# Reading a nanobody interface on the thioesterase THEM4

## The covered surface

The surface this binder covers on its target, the acyl-coenzyme A thioesterase THEM4 from Frankiaceae, takes in an acidic N-terminal loop, the end of a helix, neighbouring strands and a stretch toward the C-terminus. The binder is a nanobody of 122 residues.

Target sequence: MTVEDPIELPWHVLADYRCFGCSPHNPHGIQLRFTHRGDGLRTVFRLGRAYESYPGVVHGGLLGVIADEIMGNLIVLRTGQIPFTTGMRMRYVLPVTVGGRYECVARVRDGDGQLIHTEAEIREEDGPLVATATASYRTVSLDAARARISLDAPEIARLRQALSATGPAAETPTRSALPEESHVRVD

Starting binder: QVQLVESGGGLVQAGGSLRLSCAASGSISLFSAIGWYRQAPGKQRELVAVIRPYVNPEYADSVEGRSTISSDNAKNTVYLQLSSLKPEDTAVYYCNARAIFRTKSNPQYNYWGQGTQVTVSS

In silico complex, binder last:
């Protein structure tokens, strides 16, 4: 799997992050890496025999994992909120073959604050549509999500900073509020 | 590589209004947050207002109730309407944007404009 210059995910600040979909540190996971496609996300994947269902065919349930992962991470990146899947529908058009090369592209369809709808398409690379997904997510703040996820106080602090719209450059600096390399004109 | 250009500043009487504009060189849909900060002489830069997709705008207490941030995605522009202006609102106002997507080879996700002066006379 070769994705040059992948997008940084906020989860990467967590040393013990083991997500099955996107953690680079889960040896049993898919280890998805993302690039942008417009204001959406793209990932390319190739799954070996460890992911087989029928001989030569990738288990269809894993396409759901891939779609849920890319759509959920898109929401995290766009909103700084924690998404929980409230529903997802997969439509399977063609089987995914072991060793074949595929891409998944996701976009946000619409949203109204805390309920967001997304869609994804899975295709053979340079080829036909293989599957589609639509999903709905409810987003919550990191603080509200703490009741449901197991993170310690230092991990919460790091993730809060990674998710914050007002990150280090927007906080009160020790000297100037402008980055040293920016252009500032005094009128 | 994103450029932000502020406009709409100037001299205004106390009690008056101004509308600041921040024009982005690319699609504002590629930002997770875009907003306004200000820095008065001898003061630290402070948040004024910020807009994020799919959530309510955030305002500093000092301007809540007399400011409105909005966007026009077709023009790639974010606006800050300030009303009931006070001499204490005198500052250079800066546009700031945070990119949704950053990478190790392109790590810049925090962009600033050059600023526009707002001066409120009594």
């Amino acid at each position: 799997m070769t994705v040059e210059d992948p997008i940084e995910l906020p989860w990467h600040v967590l040393a013990d992050y083991r997500c099955f979909g996107c953690s680079p540190h889960n040896p049993h996971g898919i280890q998805l890496r993302f690039t942008h496609r417009g204001d959406g996300l793209r990932t390319v994947f190739r799954l070996g025999r460890a992911y087989e269902s029928y001989p030569g065919v990738v288990h269809g349930g894993l396409l759901g994992v891939i779609a849920d992962e890319i759509m959920g991470n898109l929401i995290v990146l766009r909103t700084g909120q924690i998404p929980f899947t409230t529903g997802m529908r997969m439509r399977y058009v063609l089987p995914v073959t072991v060793g074949g090369r595929y891409e998944c592209v996701a976009r946000v369809r619409d949203g109204d604050g805390q309920l967001i709808h997304t869609e994804a398409e899975i295709r053979e690379e340079d080829g036909p549509l293989v599957a589609t997904a639509t999903a709905s997510y409810r987003t919550v703040s990191l603080d509200a999500a703490r009741a449901r996820i197991s993170l310690d106080a230092p991990e919460i602090a790091r993730l809060r900073q990674a998710l914050s719209a007002t990150g280090p450059a927007a906080e009160t600096p020790t000297r100037s509020a402008l980055p040293e390399e920016s252009h500032v004109r005094v009128d | 590589q994103v450029q932000l250009v502020e406009s709409g500043g100037g001299l205004v009487q106390a009690g008056g209004s101004l509308r600041l504009s921040c024009a982005a060189s690319g699609s504002i849909s590629l930002f997770s947050a875009i907003g306004w900060y200000r820095q008065a002489p001898g003061k630290q830069r402070e948040l004024v207002a910020v807009i994020r997709p799919y959530v309510n705008p955030e305002y500093a207490d000092s301007v809540e109730g007399r400011s409105t941030i909005s966007s026009d995605n077709a023009k790639n522009t974010v606006y800050l309407q300030l009303s009931s202006l006070k001499p204490e609102d005198t500052a250079v106002y800066y546009c700031n944007a945070r990119a949704i997507f950053r990478t190790k080879s392109n790590p810049q996700y925090n962009y600033w404009g050059q600023g526009t002066q707002v001066t409120v006379s009594s």

Residues are numbered sequentially along each chain, not by an antibody scheme. All structures and binding changes here are computed predictions, not measurements. Every mutation is in the binder, and each variant is built on and compared with the current lead, initially the starting design.

## CDR3 and CDR2 around the target's helix

Ile100 to Asn with Thr103 to Val, both in CDR3, likely gives a far poorer binder than the current lead. Ile100 rests on the target's helix at Leu77 and Arg78, while Thr103 hydrogen-bonds to the target's Asp5 and lies along Pro6 and Ile7. The variant yields no reliable pose. One mutation makes a nonpolar contact polar and the other removes a hydroxyl, so either could be responsible.

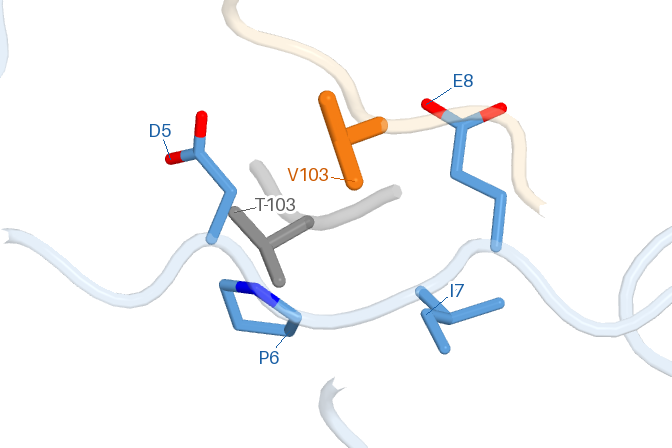
Thr103 to Val beside the target's Asp5, Pro6, Ile7 and Glu8, with the old side chain gray, the new one orange and target residues blue. Throughout, dashed lines are the polar contacts of just the one model drawn; only those that persist from model to model count as bonds in the text.

Against the current lead, Tyr54 to Ile in CDR2 is predicted to improve binding. Tyr54 lies on the target's Val108, Gly111 and Ile116, with a backbone hydrogen bond to Gly113. Ile54 gives up the glycine contacts, keeps the other two and adds the target's Thr79. The pose shifts, taking binder Ala33 and Arg52 from the target's Ala165 to Pro168. A compact aliphatic side chain may let the loop settle better here. Ile54 is carried forward.

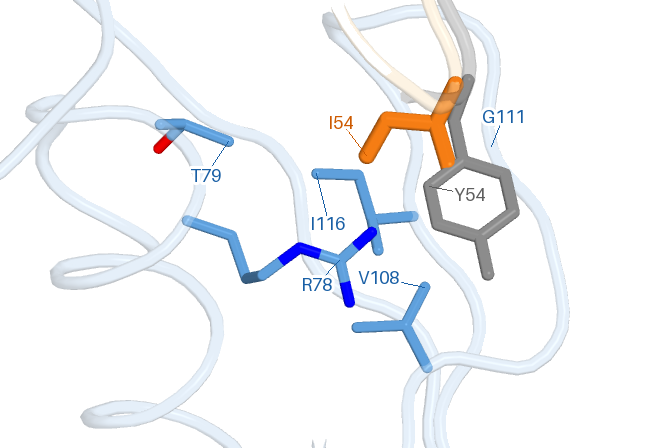
Tyr54 to Ile near the target's Thr79, Val108, Gly111 and Ile116, with the old binder laid onto the new pose.

Once Ile100 to Leu is introduced, the modelled interaction stays about as strong. Leucine keeps the target's Leu77 and Arg78 and also reaches Asp39. As the binder shifts, it gains contacts with the target's Ala165 and Thr166 but loses some with Pro168 and Val108. These changes may cancel, and the current lead stays.

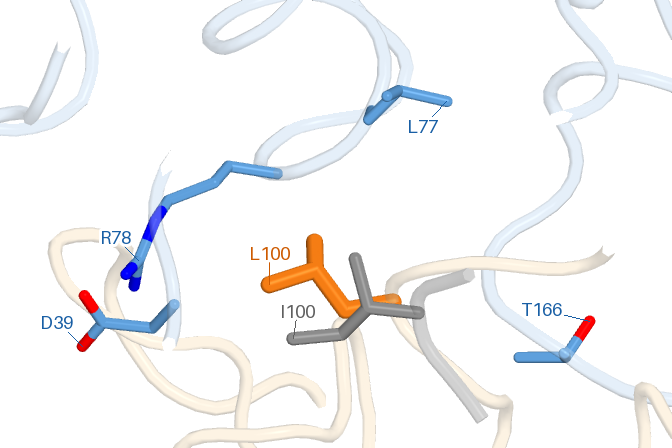
Ile100 to Leu among the target's Asp39, Leu77, Arg78 and Thr166.

## CDR1 and CDR3 across the middle of the site

Computationally, the binder carrying Ser32 to Leu in CDR1 compares very unfavorably with the current lead. Ser32 sits against the target's Arg78 and Gly167, hydrogen-bonding to the glycine's backbone. With leucine, no dependable pose emerges. Its larger side chain cannot make that bond and probably crowds the space.

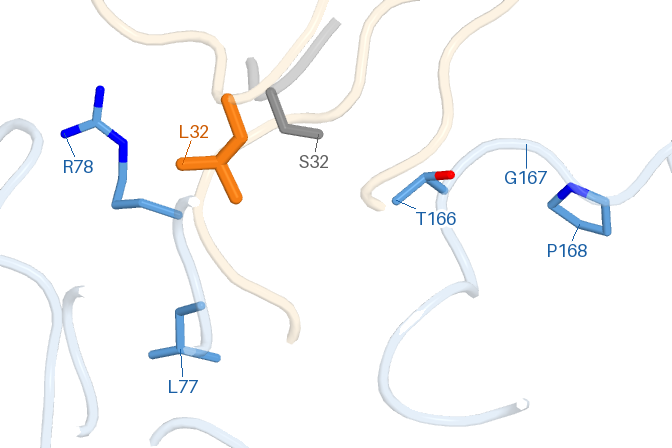
Ser32 to Leu near the target's Arg78, Thr166, Gly167 and Pro168.

In the Ile100 to Gln variant, the binder's predicted hold is much weaker. No trustworthy pose replaces the packing of Ile100 on the target's Leu77 and Arg78. Since leucine is tolerated, the likely problem is a polar amide where the target offers a leucine and the hydrocarbon stem of an arginine. The earlier Asn100 variant fits that reading.

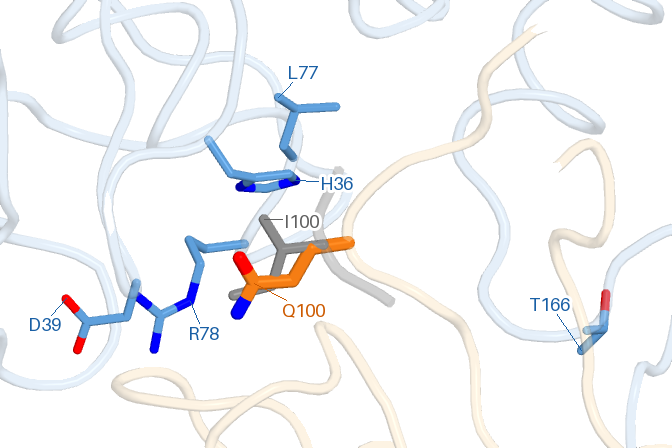
Ile100 to Gln beside the target's Asp39, Leu77 and Arg78.

The computed verdict on Tyr109 to Asp in CDR3 is essentially unchanged binding. Tyr109 touches the target's Ala165, whereas aspartate finds no lasting partner and the pose moves. The ring's contact appears dispensable, though the current lead keeps it.

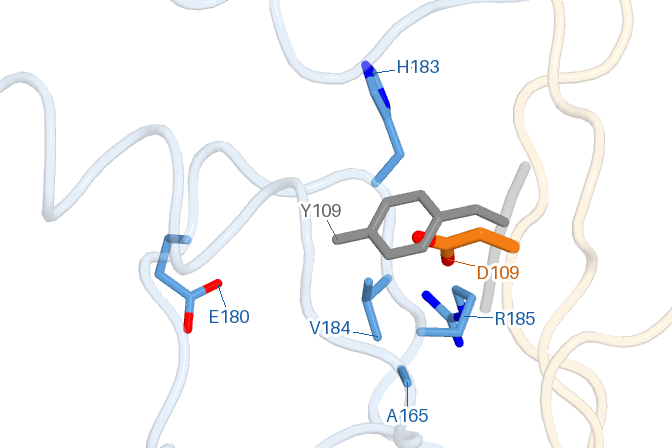
Tyr109 to Asp, with the target's Ala165, Glu180, His183 and Arg185.

Phe101 to Ile in CDR3 likely makes a much poorer binder. Phe101 nests among the target's Ile7, His36, Asp39, Leu41, Leu74 and Leu77, and the isoleucine variant cannot be placed with confidence. Both side chains are hydrophobic, so this largely nonpolar pocket seems also to need the ring's size and flat shape.

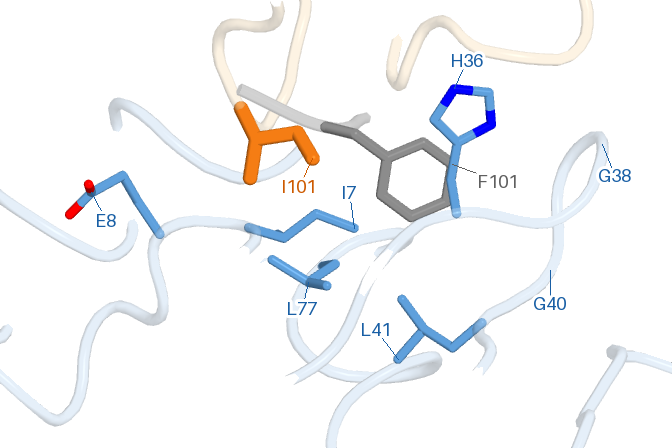
Phe101 to Ile among the target's Ile7, His36, Leu41 and Leu77, with the variant laid onto the earlier design's pose.

Against the current lead, Thr103 to His is predicted to leave the binder far weaker. Threonine hydrogen-bonds to the target's Asp5 while fitting against Pro6 and Ile7, and histidine leaves the pose unresolved. This spot may need a side chain that is both small and able to hydrogen-bond. Histidine is bulkier, and the valine tried earlier lacks the hydroxyl.

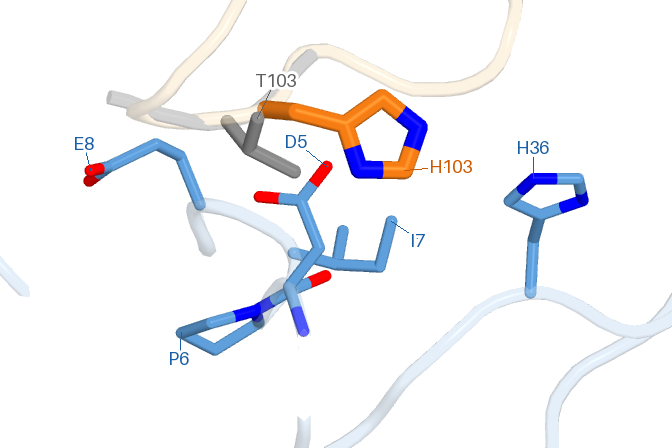
Thr103 to His beside the target's Asp5, Pro6, Ile7 and Glu8.

## The rim and the central contacts

Once Ser29 to Glu is introduced in CDR1, the predicted interaction strengthens. Both side chains only graze the target's Asp39, and the pose shifts. The contacts do not explain the gain, especially with one acid now near another. Glu29 joins the current lead.

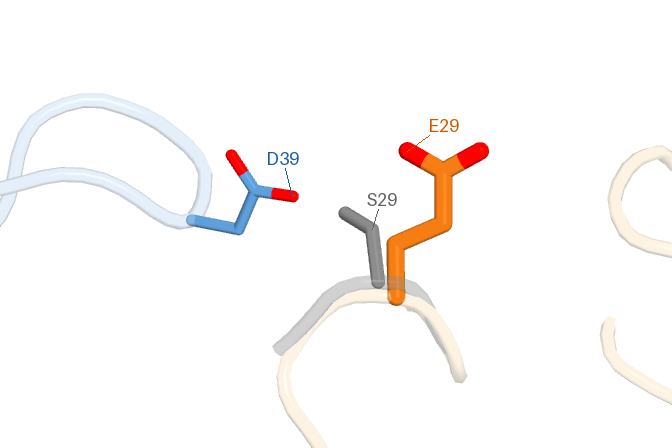
Ser29 to Glu near the target's Asp39.

Computationally, the binder carrying Leu30 to Phe, Ile54 to Thr, Ile100 to Leu and Phe101 to His fares far worse than the current lead. Beforehand, Leu30 touches the target's His36, Ile54 its Arg78, and Ile100 its Leu77 and Arg78, while Phe101 fills the pocket. Afterward there is no credible pose. A polar ring in that pocket is a plausible culprit, but the mutations cannot be separated.

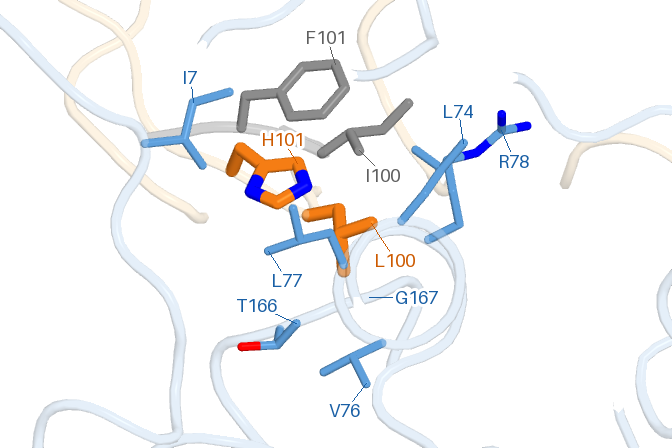
Phe101 to His and Ile100 to Leu near the target's Ile7, Leu74, Leu77 and Arg78, with the variant laid onto the earlier design's pose.

In the variant combining Glu29 to Ser with Asn110 to Ile, the binder's modelled hold is stronger. Binder position 29 still only brushes the target's Asp39. Asn110, in CDR3, skims the target's Ser182 and His183, while Ile110 has no persistent contact. Both mutations are kept. With serine restored, only Ile110 separates this design from the earlier Tyr54 to Ile lead, which points to a benefit from Ile110. The pose shifts, but the contacts offer no explanation.

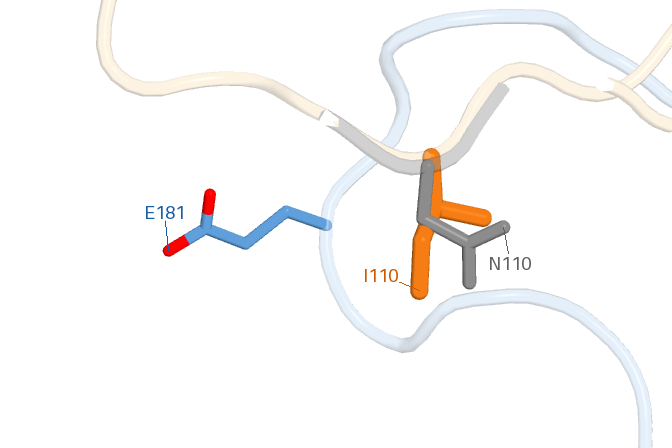
Asn110 to Ile, with the target's Glu181.

## CDR2, CDR3 and the loops they face

The predicted verdict on Ile54 to Tyr is reduced binding. Ile54 now leans on the target's Arg78. Tyrosine hydrogen-bonds to that arginine, touches the target's Val108, Asp110 and Gly111, and restores the backbone bond to Gly113 as the pose shifts. More contacts need not mean a better fit: isoleucine is favored in both directions of this swap, and it stays.

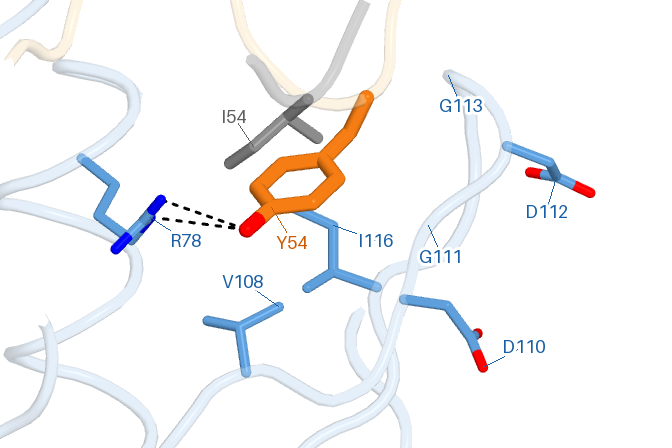
Ile54 to Tyr among the target's Arg78, Val108, Asp110, Gly111 and Gly113.

Ile100 to Leu, in this background, likely gives a poorer binder than the current lead. Leucine again adds the target's Asp39 to Leu77 and Arg78. This time the shift costs binder Ser32 its hydrogen bond to the target's Gly167 and its contact with Pro168, which may outweigh the new packing. A mutation that is neutral in one design can be costly in another.

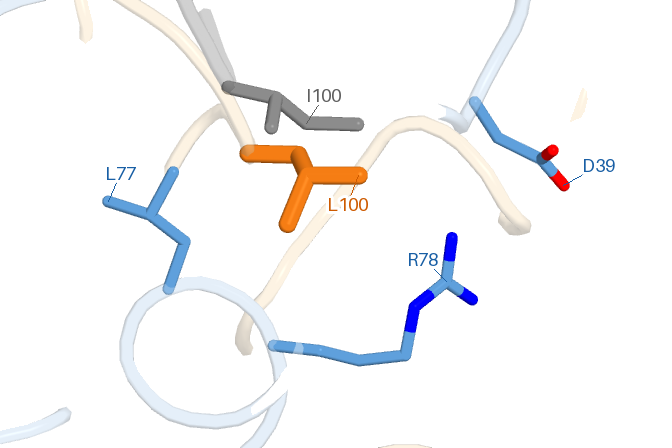
Ile100 to Leu beside the target's Asp39, Leu77 and Arg78.

Against the current lead, Val55 to Leu, Arg98 to Trp, Ile100 to Leu and Gln108 to Arg together are predicted to make a better binder. In CDR2, Val55 hardly reaches the target's Asp112 and Gly113, whereas Leu55 settles on Thr79 and Gly113. In CDR3, Arg98 hydrogen-bonds to the backbone of the target's Ser164 and Gly167, while Trp98 instead spreads across Ala165 through Pro168. A broad ring plausibly suits these small residues.

Leu100 again adds the target's Asp39, and neither Gln108 nor Arg108 makes a stable contact. In the shifted pose, binder Ser29 gains a backbone hydrogen bond to the target's Arg78, and Ser32 loses its bond to Gly167. All four mutations are carried forward, and no single one can take the credit.

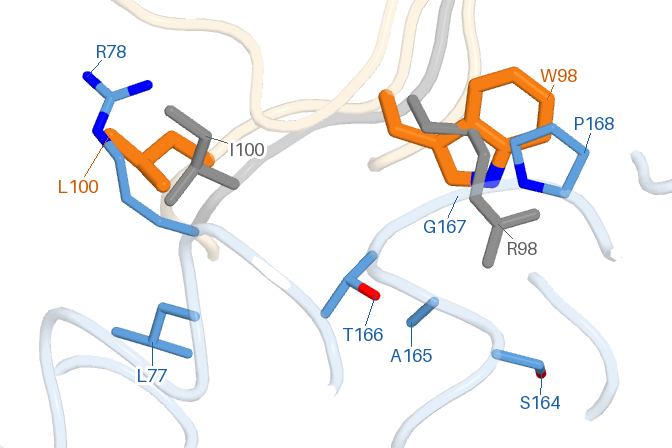
Arg98 to Trp and Ile100 to Leu, with the target's Leu77, Arg78 and Ser164 through Pro168.

## Beside the target's aspartates

Once Ser105 to Lys is introduced in CDR3, the predicted interaction is about the same. Serine hydrogen-bonds to the target's Asp5 through both backbone and side chain. Lysine keeps the backbone bond and lies against Asp5, but its positive charge brings no evident benefit. Ser105 stays.

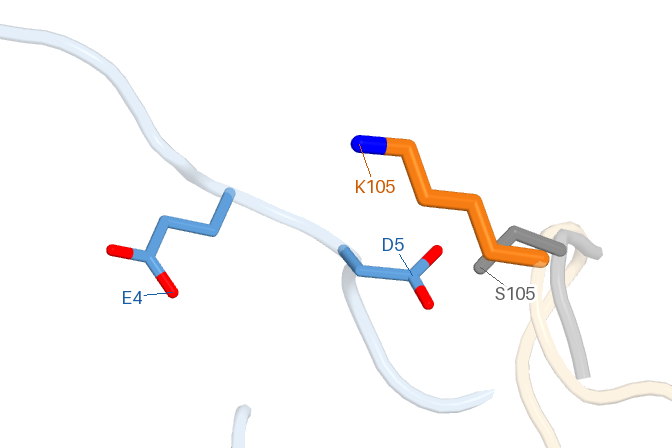
Ser105 to Lys beside the target's Glu4 and Asp5.

Computationally, the binder carrying Ser29 to Phe binds comparably to the current lead. Either residue touches the target's Asp39 and makes a backbone hydrogen bond to Arg78, which needs no particular side chain. The pose shifts and binder Arg52 and Ile54 lose some packing, with no clear net effect. Ser29 stays.

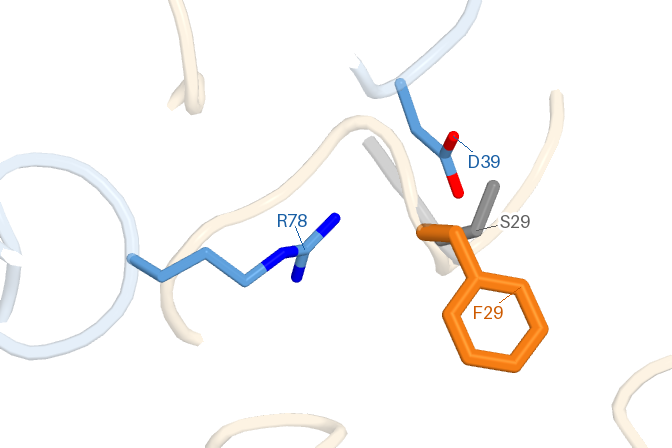
Ser29 to Phe beside the target's Asp39 and Arg78.

## The whole interface

The best design overall carries Tyr54 to Ile, Val55 to Leu, Arg98 to Trp, Ile100 to Leu, Gln108 to Arg and Asn110 to Ile. It is predicted to bind far better than the starting design, with a confidently modelled interface.

Final binder: QVQLVESGGGLVQAGGSLRLSCAASGSISLFSAIGWYRQAPGKQRELVAVIRPILNPEYADSVEGRSTISSDNAKNTVYLQLSSLKPEDTAVYYCNAWALFRTKSNPRYIYWGQGTQVTVSS

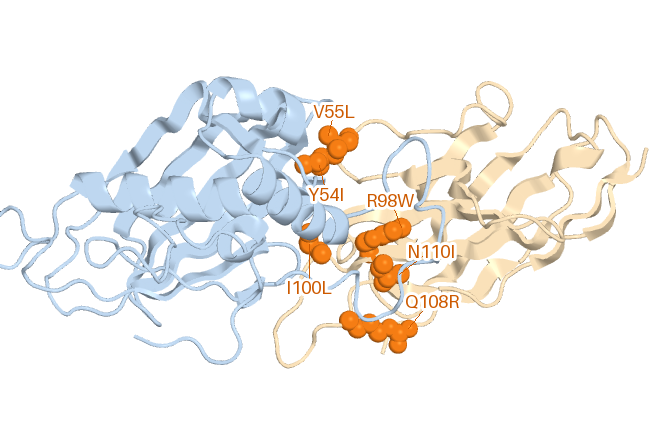
The final complex, with the target pale blue, the binder pale orange and the side chains that differ from the start as orange spheres.

The predictions favor a binder anchored by CDR3: phenylalanine at 101 in the pocket lined by the target's Ile7, His36, Leu41, Leu74 and Leu77, isoleucine or leucine at 100 against the helix, and threonine at 103 bonded to the target's Asp5. They also favor a small serine at binder position 32 and isoleucine over tyrosine at 54. Trp98 and Leu55 extend the packing, though they are supported only as part of a group, and Ile110 appears helpful for reasons the contacts do not show.

Binder positions 29, 105 and 109 look tolerant. The changes the predictions argue against are a polar amide at 100, loss of the phenyl ring at 101, and added bulk or a lost hydroxyl at 32 and 103.